Mutating an antibody Fv against a Dabb family protein

The binder covers a patch of a Dabb family protein from Bacillota made of an exposed loop and neighbouring helices, where charged side chains lie among hydrophobic ones. All structures and binding effects here are computed, and none has been tested experimentally.

Target sequence: MIKHIVFWRMKPEANGNDMHTNIKIAAEKLDEVAKQFPKLRSITHHTCIFSGAHYWDYVEEMEFDDLDALKEWAAFPPHKALHDFVESIRTERAAVDYEF

Starting heavy and light variable domains: VH: QVQLVQSGAEMKKPGASVKVSCKASGYTFTDNYIHWVRQAPGQGLEWMGWIYPKSGNANYAQKFQDWVTMTRDTSINTAYMELRLRSDDTAVYYCARIDIPRSRGSFDDWGQGTLVTVSS VL: DIQMTQSPSFLSASVGDRVTITCRASQGIFDLLAWYQQKPGKAPKLLIYAADNLERGVPSRFGGSGSGTEFTLTISSLQPEDFATYYCQQGLIEPYTFGPGTKVEIK

Predicted starting complex, target first:
Amino acid sequence: MIKHIVFWRMKPEANGNDMHTNIKIAAEKLDEVAKQFPKLRSITHHTCIFSGAHYWDYVEEMEFDDLDALKEWAAFPPHKALHDFVESIRTERAAVDYEF
Amino acid sequence: QVQLVQSGAEMKKPGASVKVSCKASGYTFTDNYIHWVRQAPGQGLEWMGWIYPKSGNANYAQKFQDWVTMTRDTSINTAYMELRLRSDDTAVYYCARIDIPRSRGSFDDWGQGTLVTVSS
Amino acid sequence: DIQMTQSPSFLSASVGDRVTITCRASQGIFDLLAWYQQKPGKAPKLLIYAADNLERGVPSRFGGSGSGTEFTLTISSLQPEDFATYYCQQGLIEPYTFGPGTKVEIK
């Protein structure tokens, strides 16, 4: 199995929305896209309870059957639309992918 | 009950500036972004940018970045759009608001529009 | 930038006709698509938000559908007061962009 963990730092405002609203949109669309992708085994997403230079704002955790499933997810067109949205609202991205 | 009331029509020459006002009522002015959208005669709609009245922060479409300034006065619930005019800036200028919980990027409320005519 | 197109550019129809207008986005926008009606000398009026949600006070003869890149506005029985120009607009990513409009004329 593959664990895919992504951390985001967000713009305080983007697309005429504050950060809270943009994270809500991203989370809702992630849940919608995940329902369309059966090779995604599990998904969670959370907002950080703290702010500051050492904290990230938002985290997504996903589990895939294997590396091929992760590659299919990356190419999945509804995920592309989500990726484009998140790129418009974020300042930084960090990711950890590991096998377990 | 939301109303956005704009200042009256203006006639200007190229190189002058215009400052259009948008007075908001029927909601908490500092809670929502005010957007500006323009429409040249016989043409479609063009998004110009927004201001967030709570912070005073503004974001402009790249086309307008060097030409427009958006401000507000929270004591009178009024947003302003100031534009340094070129000859092709004749248009109706609208302010608009998104009711974010319901509208999801859609402009629910519009001002009546302000015609700005640029003539040499 | 996300480009929006509309078809047709204009149409003429009779009172009572079913009218369909299409809107296409250059990339996926989920359901974040609005439809507006604009009459001469007036501000745009929101008809449909989030692709298929009817705005308050809008007659039930208006309906929206679609997701991703292709969307439709339908007027099930055209009325004389529906003479107007109709615009689609994506609300996902700045710059917010509008379709070029569809002018509907009543015969």

Numbering runs sequentially along each chain. Binder residues are marked heavy or light; all others are the target's. Initially, heavy CDR1, heavy CDR2 and light CDR3 meet the loop from Glu13 to Asn17. Heavy CDR3 reaches the helix carrying Thr21 and Glu28, while the light chain spans Lys29 and the helix around Phe85.

The first trial combines heavy D108A with light L32E, and binding is predicted to be disfavoured. Neither original residue holds the target steadily. Light Glu32 gains a salt bridge to Lys29, but heavy Tyr33 loses its hydrogen bond to the Asn17 backbone and heavy Ile100 leaves Thr21. Either mutation could be responsible.

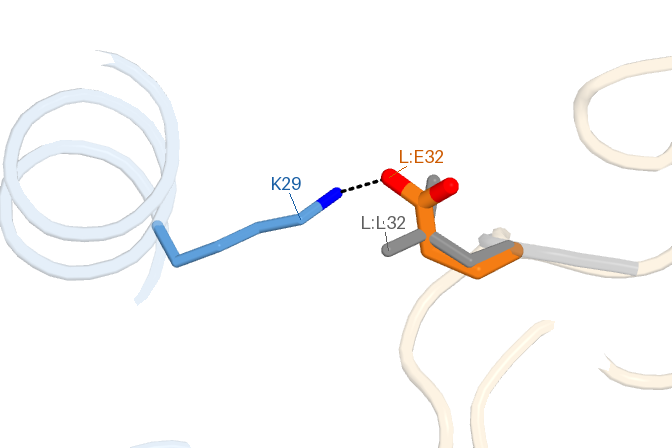
Light L32E beside Lys29, with the old side chain gray, the new one orange and the target blue. These views use one predicted model apiece and draw its polar contacts as dashes; only those that persist from model to model count as bonds in the text.

As I read the models, light L92F with light E94D is a gain for binding. In CDR3, light Phe92 takes over the leucine's contact with Phe85, and the shorter light Asp94 keeps a backbone hydrogen bond to Asn15 while giving up Gly16. Heavy Tyr52 and Ser55 engage Glu13 as heavy Trp50 releases it. Aromatic packing may help, though the credit is shared. Both mutations enter the running best.

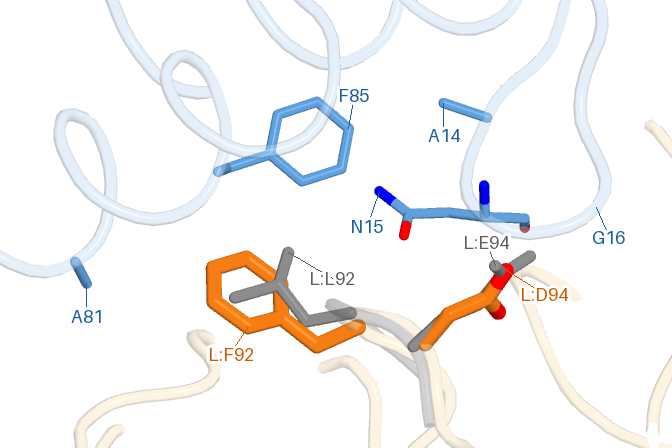
Light E94D and L92F near Asn15, Gly16, Ala81 and Phe85.

Heavy N57V, in CDR2, seems neutral for predicted binding. The asparagine hydrogen-bonds to Glu13, whereas valine only grazes it. That bond appears dispensable, but the running best keeps the asparagine.

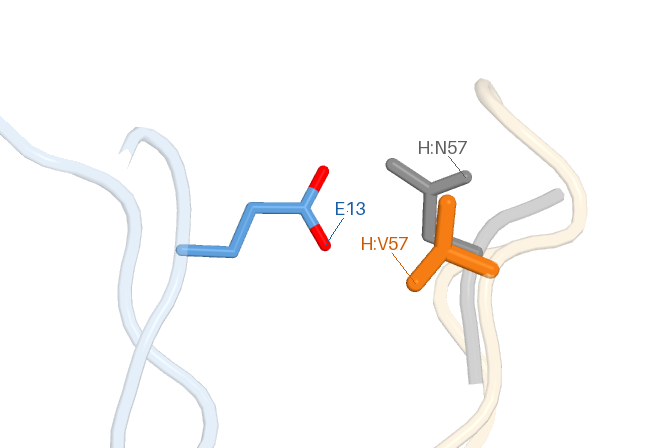
Heavy N57V beside Glu13.

For heavy I100L with light Q27A, the computed effect on binding is essentially nil. Heavy Leu100 rests against Asn17, which the isoleucine only brushed, while light Ala27 cannot make the glutamine's hydrogen bond to Asp84. The effects may be small or may cancel, and neither mutation is kept.

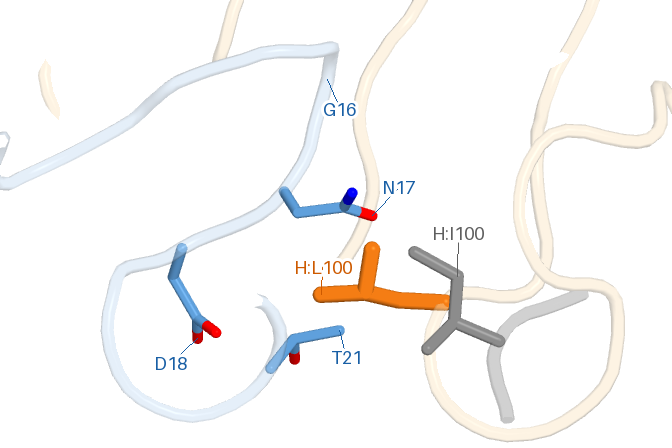
Heavy I100L near Gly16, Asn17, Asp18 and Thr21.

Heavy Y52F with heavy I100H is predicted to weaken the interaction. Heavy His100 gains a hydrogen bond to Thr21, but heavy Phe52 slips back from Glu13, and heavy Ser55 loses its bond there. Heavy Trp50 returns to Glu13, yet the looser polar hold may outweigh these gains.

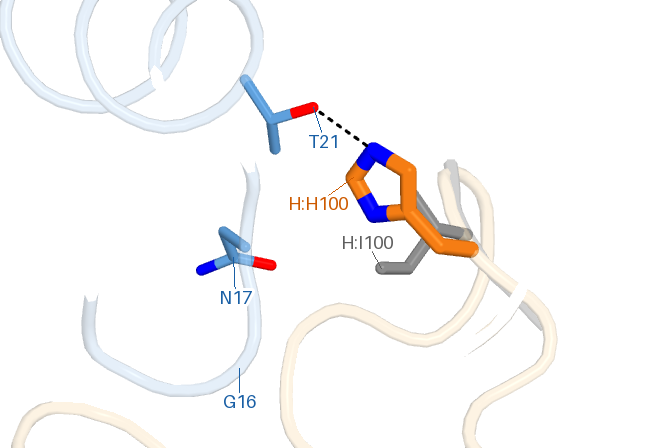
Heavy I100H near Gly16, Asn17 and Thr21.

Versus the running best, light G28V with light D94F is expected to bind far worse. The glycine lay just within reach of Ala81, and the aspartate sat against Asn15. Both replacements add bulk and might crowd the interface, but the variant cannot be placed reliably, so that remains a guess.

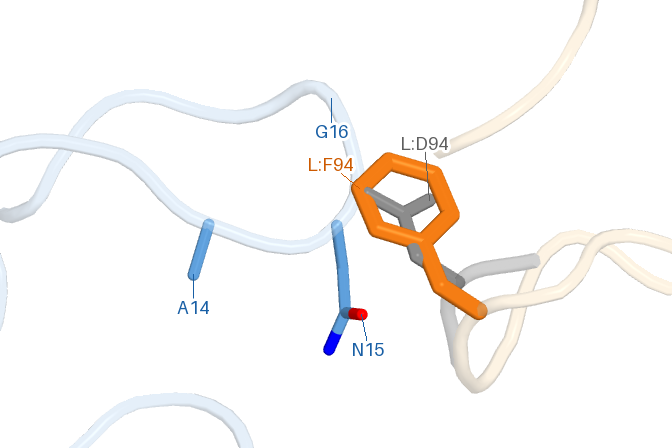
Light D94F near Ala14, Asn15 and Gly16.

Under light D31W, predicted binding is strongly disfavoured. This CDR1 aspartate forms a salt bridge with Lys29, which tryptophan cannot do. No trustworthy binding mode emerges, and either the missing charge or the large ring could explain it.

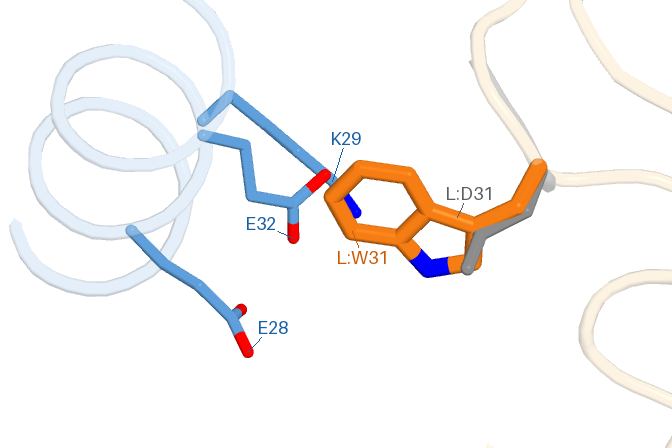
Light D31W, laid onto the earlier design's pose, near Glu28, Lys29 and Glu32.

To my eye, heavy N57Y with heavy R104K makes little difference to modelled binding. Heavy Tyr57 lies against Glu13 without the asparagine's hydrogen bond, and heavy Lys104 only skims Glu28, where arginine made a salt bridge. Neither polar link looks essential in this combination, and the running best stands.

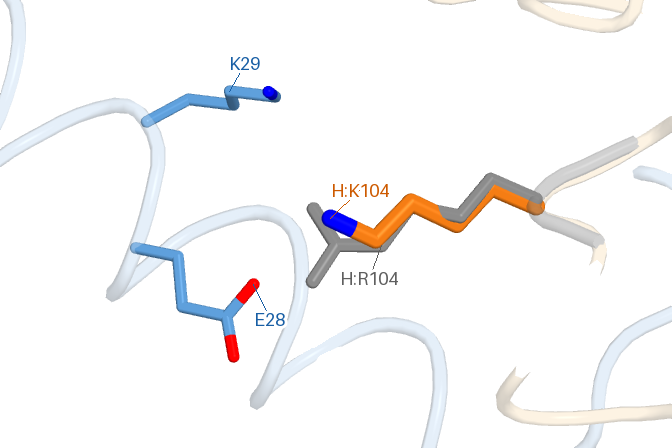
Heavy R104K near Glu28 and Lys29.

Heavy N32S also looks neutral in the prediction. Neither side chain at this CDR1 position makes lasting contact with the target, which probably explains the indifference. It is not kept.

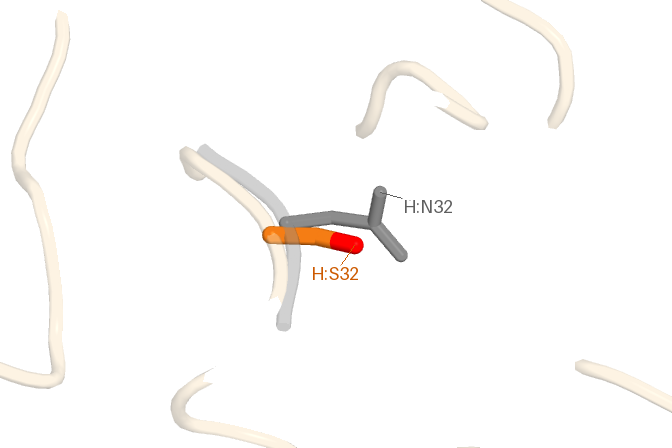
Heavy N32S, with no target residue close enough to draw.

For light F30L with light D31P, the computed effect on binding is severely unfavourable. Light Phe30 spanned Lys29, Val33, Ala81 and Leu82, beside the salt bridge from light Asp31. The pair shrinks that hydrophobic anchor, removes the charge and constrains the backbone. Without a dependable model of the complex, I cannot apportion the damage.

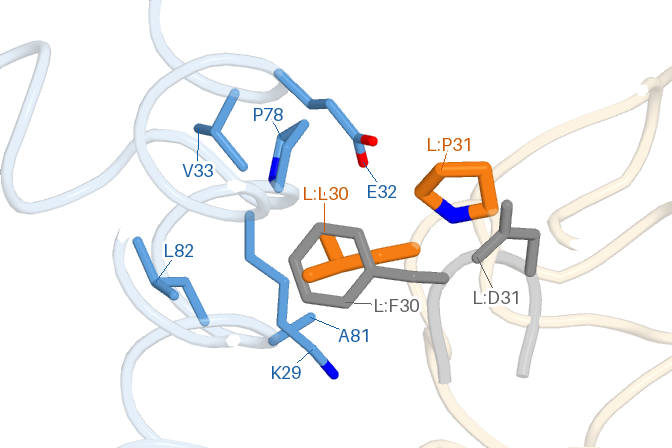
Light F30L and D31P near Lys29, Val33, Ala81 and Leu82.

Heavy Y33N with light L32F is predicted to strengthen the interaction. Heavy Asn33 trades the tyrosine's hydrogen bonds to the Asn17 and Asp18 backbone for one to Gly16. Light Phe32 reaches Ile25 and Lys29, which leucine did not, while light Phe92 adds Ala81 and heavy Trp50 regains Glu13. Broader nonpolar packing is a plausible cause, though neither mutation is isolated. Both are carried forward.

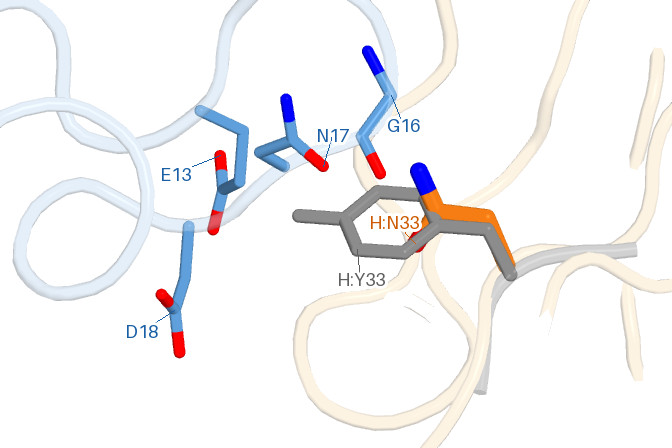
Heavy Y33N near Glu13, Gly16, Asn17 and Asp18.

Against this new running best, light F32D with light Y96H should bind far worse, according to the models. Light Asp32 gives up Ile25 for a salt bridge to Lys29, while light Asp31 loses its own. Light His96 lacks the tyrosine's hydrogen bond to the Asn15 backbone, the binder shifts, and heavy Trp50 leaves Glu13 and Ala14. As in the first trial, an extra acid at Lys29 accompanies a loss, though never as the sole mutation.

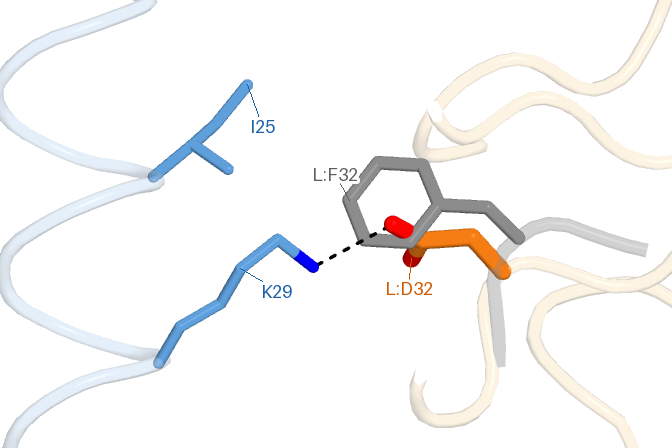
Light F32D near Ile25 and Lys29.

With light L92F reversed by light F92L, predicted binding is disfavoured. Leucine still meets Phe85 but misses Ala81, and heavy Trp50 and Asn57 lose packing against the loop. This lone mutation shows that the ring matters here, perhaps by seating the whole Fv.

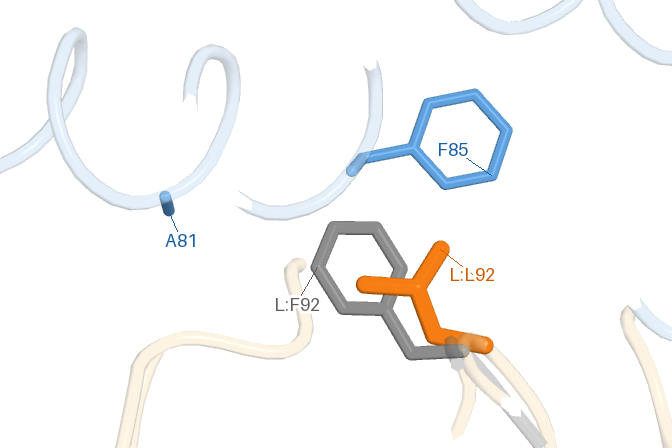
Light F92L near Ala81 and Phe85.

I read heavy S106G with light F92I as a large loss in predicted binding. Light Ile92 keeps Phe85 and gains a backbone hydrogen bond to Asn15, but it too misses Ala81. Heavy position 106 stays clear of the target, although glycine might loosen heavy CDR3. The contacts alone do not explain so large a drop.

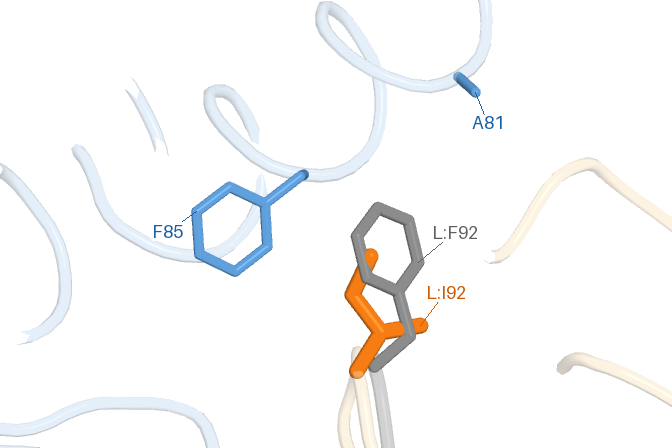
Light F92I near Ala81 and Phe85.

Light F92L with light D94T seems to hurt modelled binding badly, leaving no credible placement on the target. The original residues held Ala81, Phe85 and Asn15. Since the leucine alone costs less, threonine probably adds to the loss, perhaps by disturbing the hydrogen bonds to Asn15.

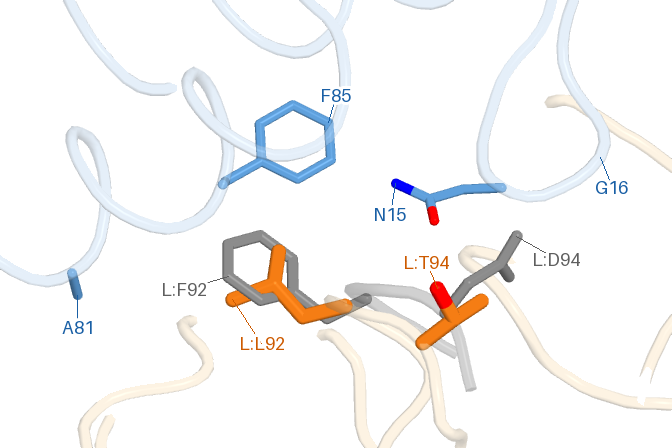
Light F92L and D94T near Asn15, Gly16, Ala81 and Phe85.

For heavy H35F with heavy W50G, the predicted effect is unfavourable. Heavy Phe35 presses closer to Gly16 than the histidine did, and heavy Tyr52 also engages it. Glycine, however, abandons the tryptophan's coverage of Glu13, Ala14 and Gly16, and the new contacts apparently cannot replace that broad surface.

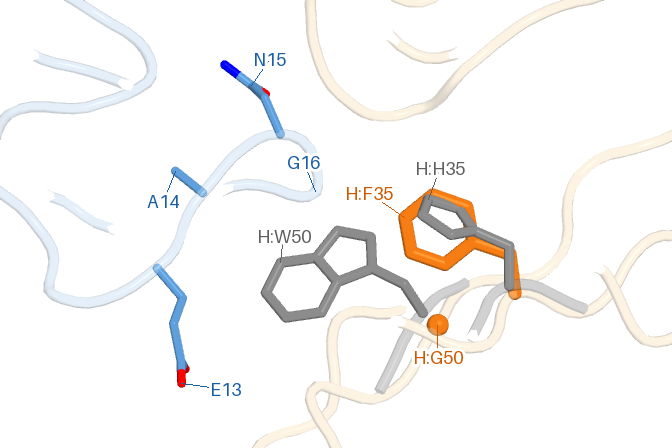
Heavy W50G and H35F near Glu13, Ala14, Asn15 and Gly16.

Heavy N33F is expected to strengthen the interaction. The asparagine's hydrogen bond to the Gly16 backbone gives way to a ring lying across Glu13, Gly16 and Asn17. Light Phe92 gains a backbone hydrogen bond to Asn15, while light Phe32 releases Lys29. Covering the loop seems worth more here than the lost bond, and the mutation is kept.

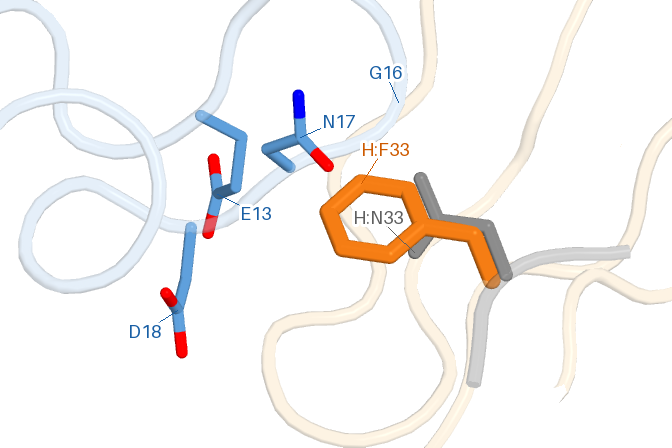
Heavy N33F near Glu13, Gly16, Asn17 and Asp18.

This is the best design overall, carrying heavy Y33F and light L32F, L92F and E94D. It has a confidently modelled interface and is predicted to bind far better than the start.

Final sequences: VH: QVQLVQSGAEMKKPGASVKVSCKASGYTFTDNFIHWVRQAPGQGLEWMGWIYPKSGNANYAQKFQDWVTMTRDTSINTAYMELRLRSDDTAVYYCARIDIPRSRGSFDDWGQGTLVTVSS VL: DIQMTQSPSFLSASVGDRVTITCRASQGIFDFLAWYQQKPGKAPKLLIYAADNLERGVPSRFGGSGSGTEFTLTISSLQPEDFATYYCQQGFIDPYTFGPGTKVEIK

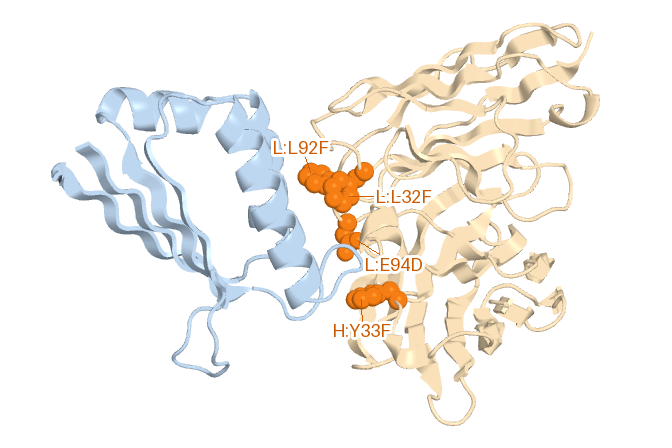
The final complex, with the target pale blue, the binder pale orange and side chains that differ from the start as orange spheres.

The predictions favour aromatic coverage of both loop and helices. Phenylalanine at heavy 33, over Glu13 to Asn17, and at light 92, against Ala81 and Phe85, has the most direct support. Paired mutations also point to heavy Trp50 on the loop, light Phe30 between the helices and light Phe32 on Ile25. On the polar side, the models favour light Asp31 facing Lys29, with light Asp94 and Tyr96 holding Asn15, while heavy 32 and 57 appear tolerant. They argue against shrinking those rings or replacing light Asp31 and, less conclusively, against an acid at light 32 or a bulky or branched residue at light 94.